Sequence variants of a nanobody modelled against a Herbaspirillum monooxygenase

The target was an antibiotic biosynthesis monooxygenase from an unclassified Herbaspirillum.

Target sequence: MSSSSASSTSAVVFRVDKFVVPAASLDAFITRLRYVHAILVDLPGSVQRHILSQIGGDGEFNVVTFLEWADIDAMTAAVTHVQKRFAEDGFDPKKMVADLGIRADQGFYQKA

Starting nanobody, numbered sequentially rather than by an antibody scheme: EVQLVESGGGLVQAGGSLRLSCVASGITIRNHLMAWYRQPPGNERDWVATILGTRGYYADSVKGRFTVSRDNAKNTLYLQMNSLEPEDTATYYCWDFIKWIWGQGTLVTVSS

Predicted starting complex, target first:
Amino acid sequence: MSSSSASSTSAVVFRVDKFVVPAASLDAFITRLRYVHAILVDLPGSVQRHILSQIGGDGEFNVVTFLEWADIDAMTAAVTHVQKRFAEDGFDPKKMVADLGIRADQGFYQKA
Amino acid sequence: EVQLVESGGGLVQAGGSLRLSCVASGITIRNHLMAWYRQPPGNERDWVATILGTRGYYADSVKGRFTVSRDNAKNTLYLQMNSLEPEDTATYYCWDFIKWIWGQGTLVTVSS
């Protein structure tokens, strides 16, 4: 169910998750990320999706996911959809992150 | 141990009001993106409201009647429900997007 609160003209929102992924866990983690992004591609308000691997720099995060949503209502609806899909699959993303030794930094952003 | 515990549910007449609480322990929810969901009897869990910072976002079916808020000093998320309708009957859950965790739920029954 699509919904909006105070304003339907809210700016685009970005969800940027950054990960420290052990080398042994990379293939499994990237495979799961691709699966999740395939769910997101057709959802209303999905504007951009990227799974990024570090190719240089001094930063600690070797994997970053970048999601752009048309507004916060679209992002909230998408997360609700993913929660339902994970429940149906019996998948616990918190357990996967712990089992693979991944450290995560999740953030929500708007254009400055 | 991280827990979300909802309370404040009960039986209420149509047109009445209730305030639900979700007390977090083992985490600080100050900057977390959090939400309320509800599961009507015999139905799937539906999104109700999301809070980011101090700003709330609402499903169309509850907009204008429900208000989500957070008391950082008490580490508690609230849902103020006014003008309740029989269709609002459900088990209400709080959800933390950062920790990927549900509360146990609190039952709200709205009688006509």

All structures, and the effect of every swap, were inferred from computational predictions rather than measured.

The first variant, W100G, ranked far worse than the starting design. W100, in the binder's CDR3, had lain against target residues Q83, F86 and P93, and with glycine there the nanobody could not be placed reliably. Removing the indole probably cost a broad packing surface and may also have loosened the loop.

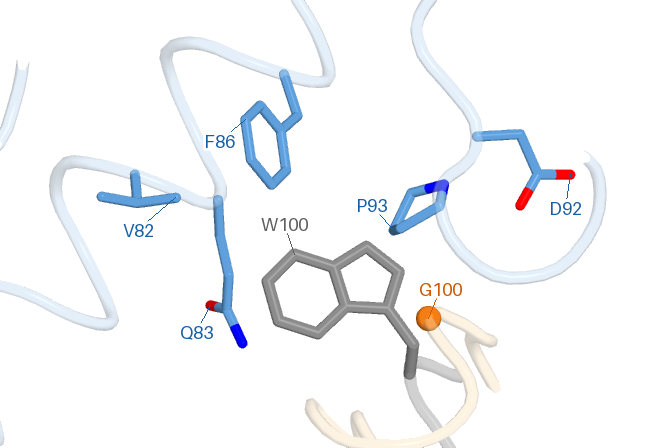
W100G near target Q83, F86 and P93, with the old side chain in gray, the new residue in orange and target residues in blue. The close-ups each come from a single predicted structure, whose polar contacts are dashed; the text follows the consensus of the predictions, so the two can differ.

The CDR2 pair L52Y/G56P was predicted to diminish binding sharply. L52 had touched target I72, whereas G56 had no steady partner. No dependable pose emerged, so the bulk of tyrosine and the backbone restraint of proline both remained possible causes.

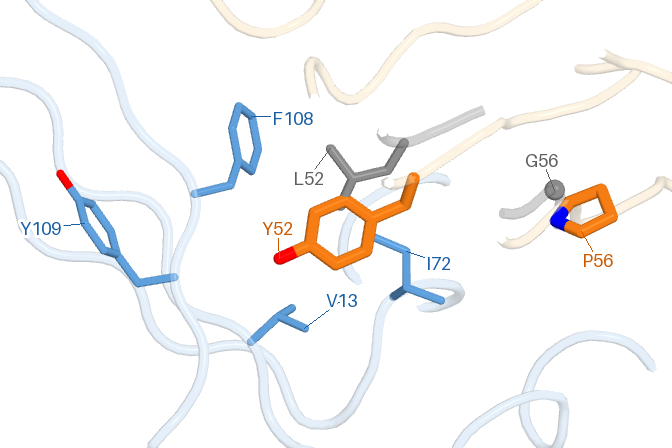
L52Y/G56P with target V13, I72, F108 and Y109.

L52I/W100D was expected to be a much weaker binder. It altered the side chain beside target I72 and put a small carboxylate where the indole had met Q83, F86 and P93. The complex was uncertain, but the earlier glycine result made the loss of tryptophan the likelier cause.

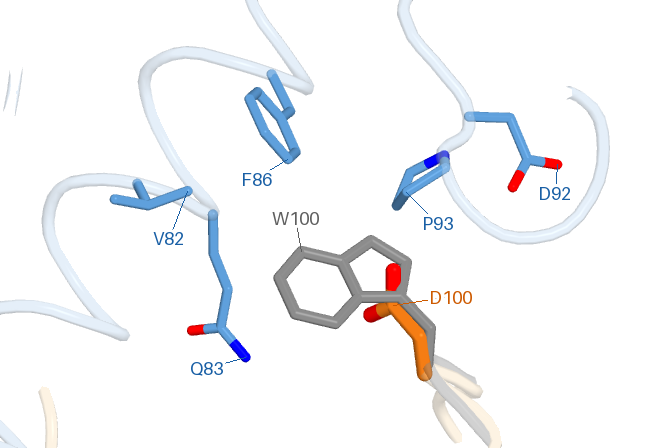
W100D, laid onto the earlier design's pose, near target Q83, F86 and P93.

With F97R/I101R in CDR3, the modelled interaction became far weaker. F97 had rested on target V79, and I101 had grazed target K94. The variant had no well-defined placement; positive charge could plausibly have been unwelcome beside either the valine or the lysine.

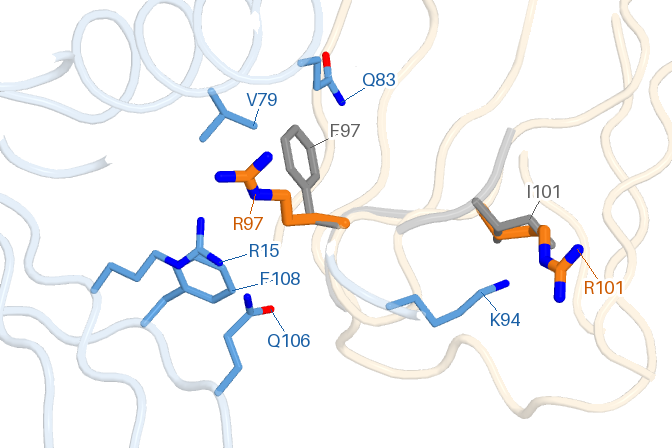
F97R/I101R, superposed on the earlier design's pose, with target R15, V79, K94 and F108.

T50R/Y58I, in CDR2, also ranked far worse. T50 had only brushed target T76, and Y58 had made no consistent contact. Such light contacts did not explain why a reliable pose was lost, although arginine may have been too long for the space.

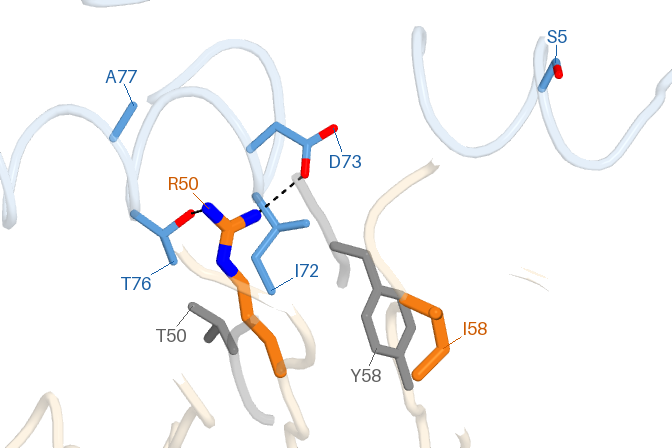
T50R/Y58I beside target I72, D73 and T76.

Y57W/Y58N ranked better than the starting design and became the incumbent. W57 in CDR2 packed against target I72, as the tyrosine had, while position 58 still lacked a steady partner. The larger ring may have covered the nonpolar isoleucine more fully, but the contributions of the two swaps could not be separated.

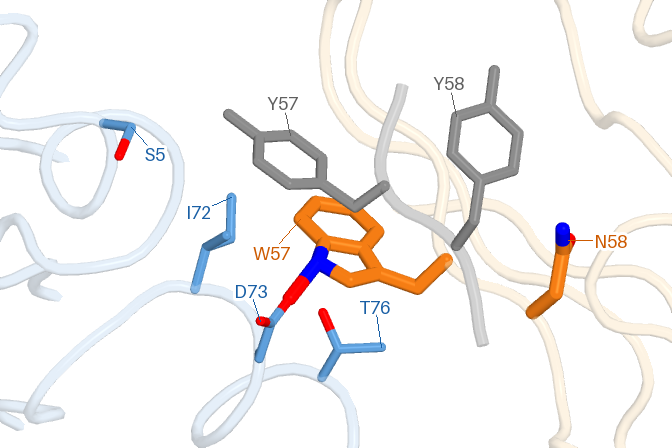
Y57W/Y58N with target S5, I72, D73 and T76.

On this new background, L33N/I101V was predicted to bind far more weakly. In the incumbent, L33 of CDR1 lay against target V79 and F108, and I101 against target K94. The variant gave no trustworthy pose. A polar amide may have suited the hydrophobic patch poorly, though the shorter side chain at 101 could have contributed.

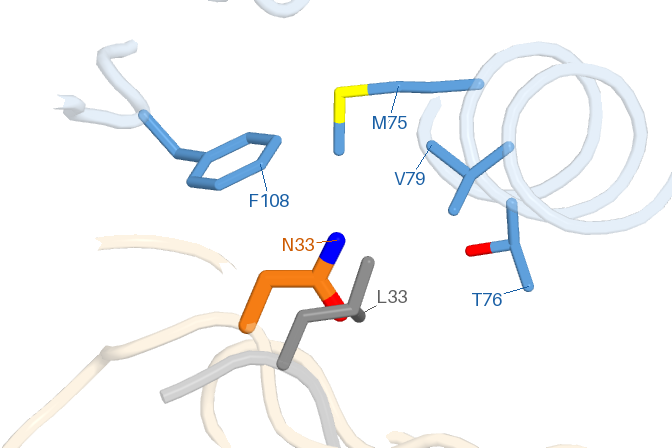
L33N near target M75, T76, V79 and F108.

The CDR3 swaps I98L/K99A left the ranking essentially unchanged and were not kept. Leucine retained the contacts with target Q106 and F108, and alanine, like the lysine before it, scarcely reached target K94. The nanobody shifted and its L52 left target I72, with no apparent net cost.

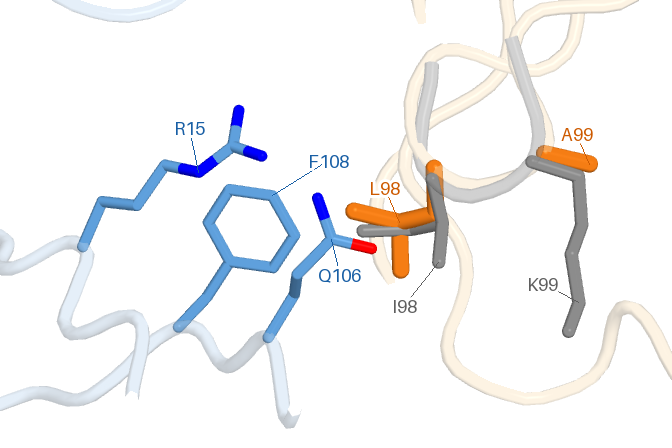
I98L/K99A with target R15, Q106 and F108.

W57T/W100M likewise ranked level with the incumbent, which was retained. T57 exchanged packing on target I72 for a hydrogen bond to D73. M100 kept target P93 and K94 but gave up Q83 and F86. Either methionine was a passable nonpolar substitute, or a gain at 57 offset a loss at 100.

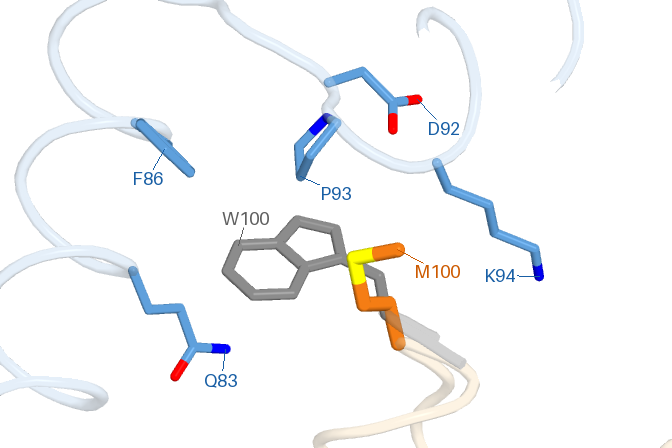
W100M beside target Q83, F86, P93 and K94.

For K99W/W100M, the predicted interaction was much weaker. W99 now leaned on target K94, and M100 met V79, Q83, F86 and P93. Binder V2, R55 and W57 also gained contacts with target K94, S8 and T9, respectively. These gains did not account for the outcome. Comparison with the preceding variant cast suspicion on K99W, although position 57 differed as well.

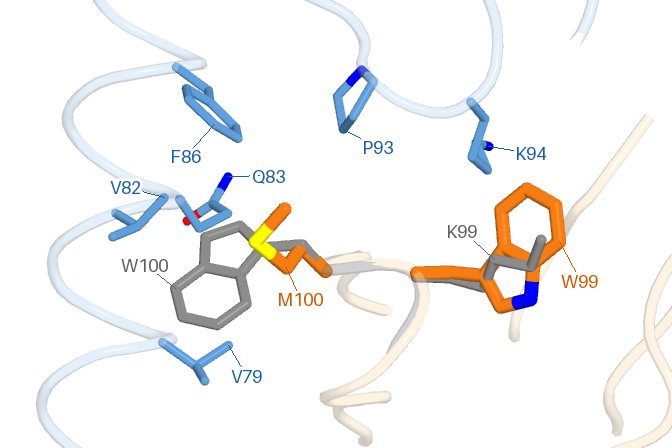
K99W/W100M, with the old binder laid onto the new pose, near target V79, Q83, F86, P93 and K94.

L33V/F97V ranked worse. V33 still reached target F108 but no longer V79, and V97 held V79 while losing the phenylalanine's contacts with T80 and Q83. Both positions stayed nonpolar, suggesting that the valines together were too short to fill the space against the target helix.

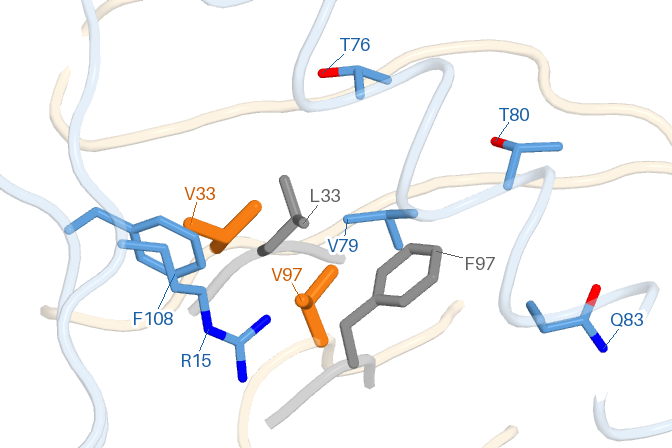
L33V/F97V with target V79, T80, Q83 and F108.

The single swap I101Q was predicted to boost binding and was carried forward. The isoleucine had packed against target K94, whereas glutamine only skimmed it; the pose shifted, and binder L52 parted from target I72. The contacts offered no clear reason for the gain, though a polar side chain may have been more comfortable at the edge of the interface.

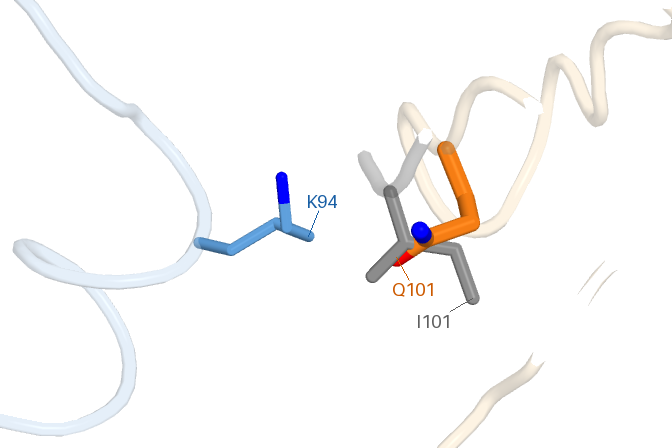
I101Q next to target K94.

F97W/K99F was expected to bind far more weakly than the new incumbent. W97 lay on target V79, T80 and Q83 rather than T76 and V79, and F99 settled against K94. In the shifted pose, binder L52 and Q101 gained contacts, but framework Y37 lost its hydrogen bond to target Q83, and W100 left target V79 and V82. The added bulk may have displaced more valuable interactions than it created.

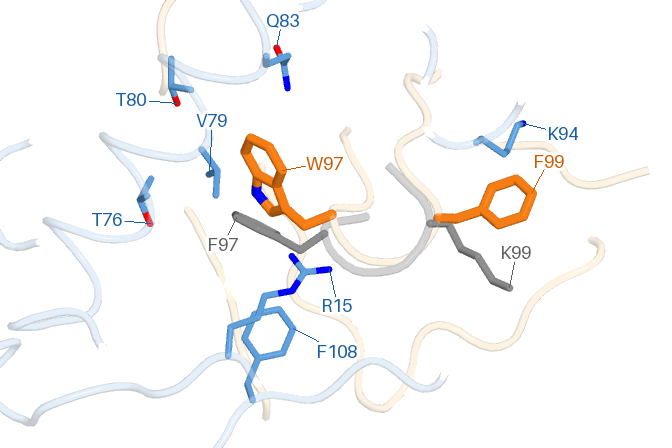
F97W/K99F among target T76, V79, T80, Q83 and K94.

L33P/K99E strengthened the modelled interaction, and both swaps entered the incumbent. P33 kept target F108 while releasing I72, and position 99 remained at the fringe of target K94. Binder F97 gained target M75, and W100 lost a backbone hydrogen bond to K94. Compact proline may have let CDR3 seat better, or glutamate may have complemented the lysine's charge, although no salt bridge appeared. Neither swap was tested alone.

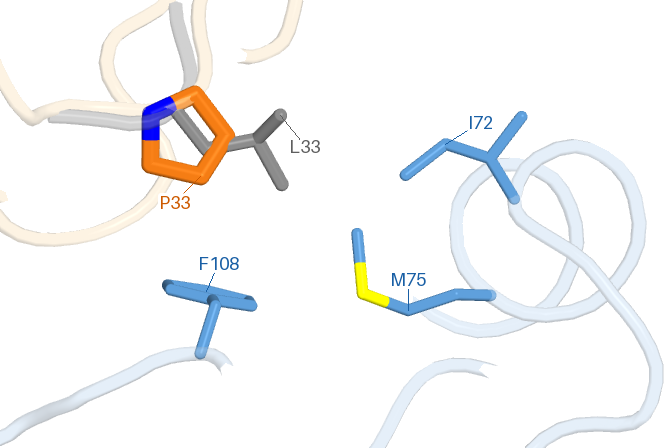
L33P with target I72, M75 and F108.

T50Q was predicted to diminish binding. By this stage T50 formed a hydrogen bond to target T76. Glutamine also bonded to T76 and packed against it, but binder F97 lost its own contact with that residue. The longer side chain may therefore have intruded on the CDR3 packing.

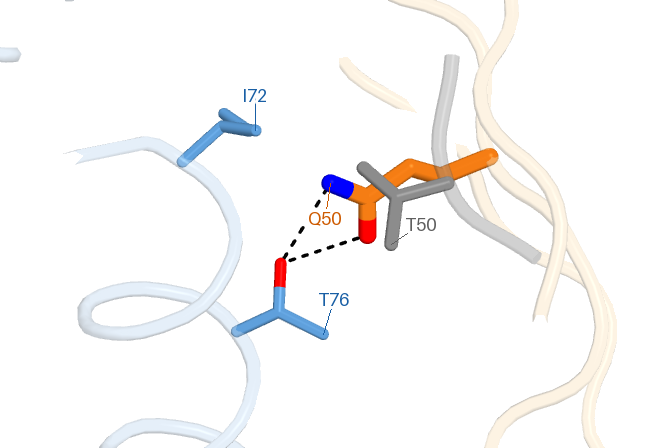
T50Q beside target I72 and T76.

T50R, this time on its own, ranked far worse. The hydroxyl that had bonded to target T76 was gone, and no reliable complex was obtained. Together with the glutamine result, this suggested a confined site that accommodated threonine better than longer side chains, especially a charged one.

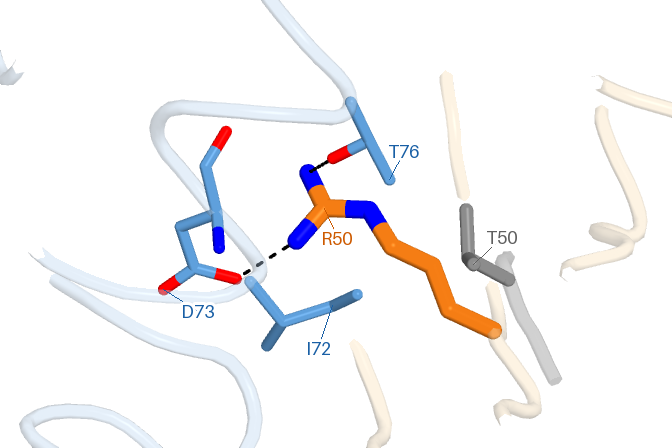
T50R near target I72, D73 and T76.

The W100L variant was expected to be a far weaker binder. Tryptophan had spanned target V79, V82, Q83, F86 and P93, of which leucine reached only P93. Framework Y37 and W102 also lost their hold on target Q83, and new contacts from binder W47, T50 and E99 did not compensate. Hydrophobicity alone thus seemed insufficient without the reach of tryptophan or, perhaps, methionine.

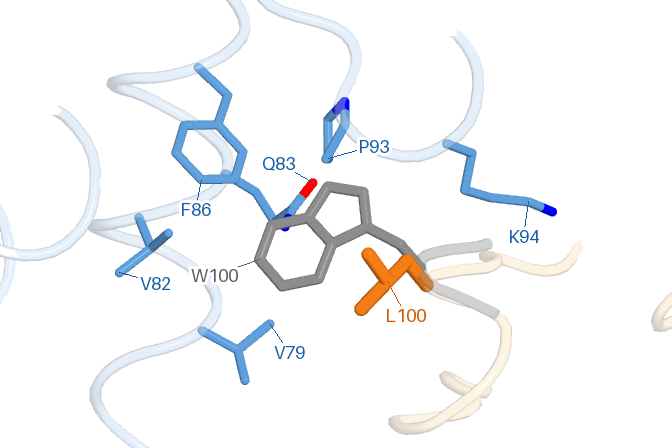
W100L with target V79, V82, Q83, F86 and P93.

P33Q greatly weakened the modelled interaction. Glutamine stayed on target F108 and formed a hydrogen bond to T76, but the nanobody moved. Although binder L52 reached F108, T50 lost its bond to T76, and Y37 and W95 lost packing on target Q83 and V79, respectively. The new polar contact appeared to come at the expense of the fit along the helix.

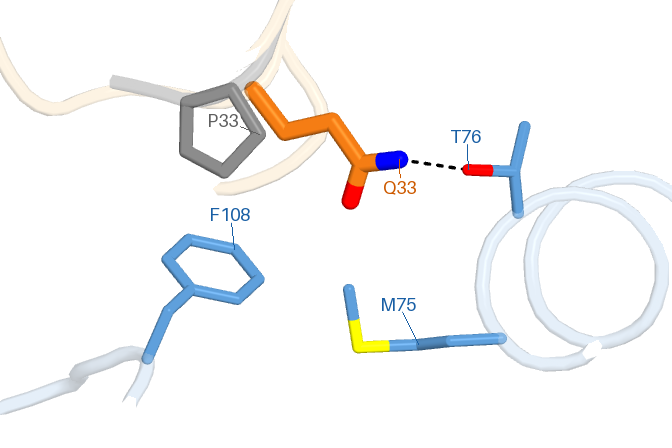
P33Q beside target M75, T76 and F108.

F97M/I98F ranked worse than the incumbent. M97 kept target M75 and V79 but traded T76 for F108, while F98 added R15 to its contacts with Q106 and F108. Binder L52 also met F108, yet T50 lost its hydrogen bond to target T76 and W100 left V79. Extra contact with the target's strands apparently did not repay the losses on its helix.

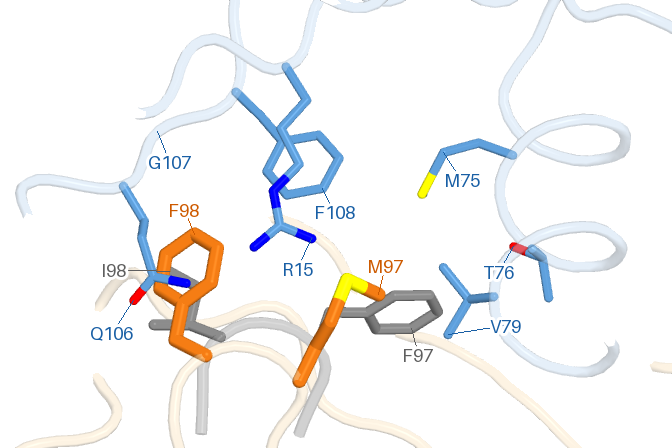
F97M/I98F among target R15, M75, V79, Q106 and F108.

The best design overall was the incumbent established by L33P/K99E. It carried L33P/Y57W/Y58N/K99E/I101Q, ranked far better than the starting nanobody and had a confidently predicted interface.

Final sequence: EVQLVESGGGLVQAGGSLRLSCVASGITIRNHPMAWYRQPPGNERDWVATILGTRGWNADSVKGRFTVSRDNAKNTLYLQMNSLEPEDTATYYCWDFIEWQWGQGTLVTVSS

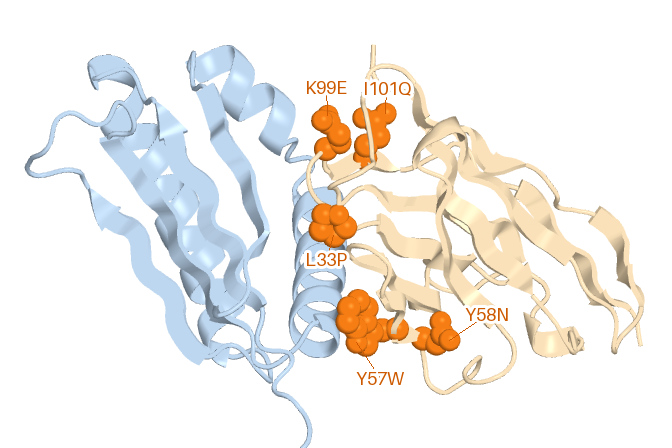
The final complex, with the target in pale blue, the binder in pale orange and the side chains changed from the start as orange spheres.

Overall, the predictions favored a binder that covered the target's helical face from I72 to F86 with large nonpolar CDR3 side chains. The best-supported anchor was W100, which stretched from target V79 to P93. Beside it, F97 lay on target M75, T76 and V79, W95 on V79 and Q83, and an aliphatic residue at 98 on the strand residues Q106 and F108. The framework contributed Y37 hydrogen bonds to target T80 and Q83, an E44 salt bridge to K84, and packing by W47 on T76 and W102 on Q83. Neither these framework residues nor W95 was varied.

Around that core, the predictions favored threonine at binder position 50, bonded to target T76, and glutamine over isoleucine at 101. They also favored compact, nonpolar proline at 33 against target F108, tryptophan at 57 against I72, and N58 and E99, though each of these arrived as part of a pair. They disfavored glycine or leucine at 100, longer side chains at 50 and glutamine at 33, and, less certainly, aromatics at 99 or any tested replacement of F97. New contacts were generally a poor trade when they loosened the hold of Y37, T50 or W100 on the target helix.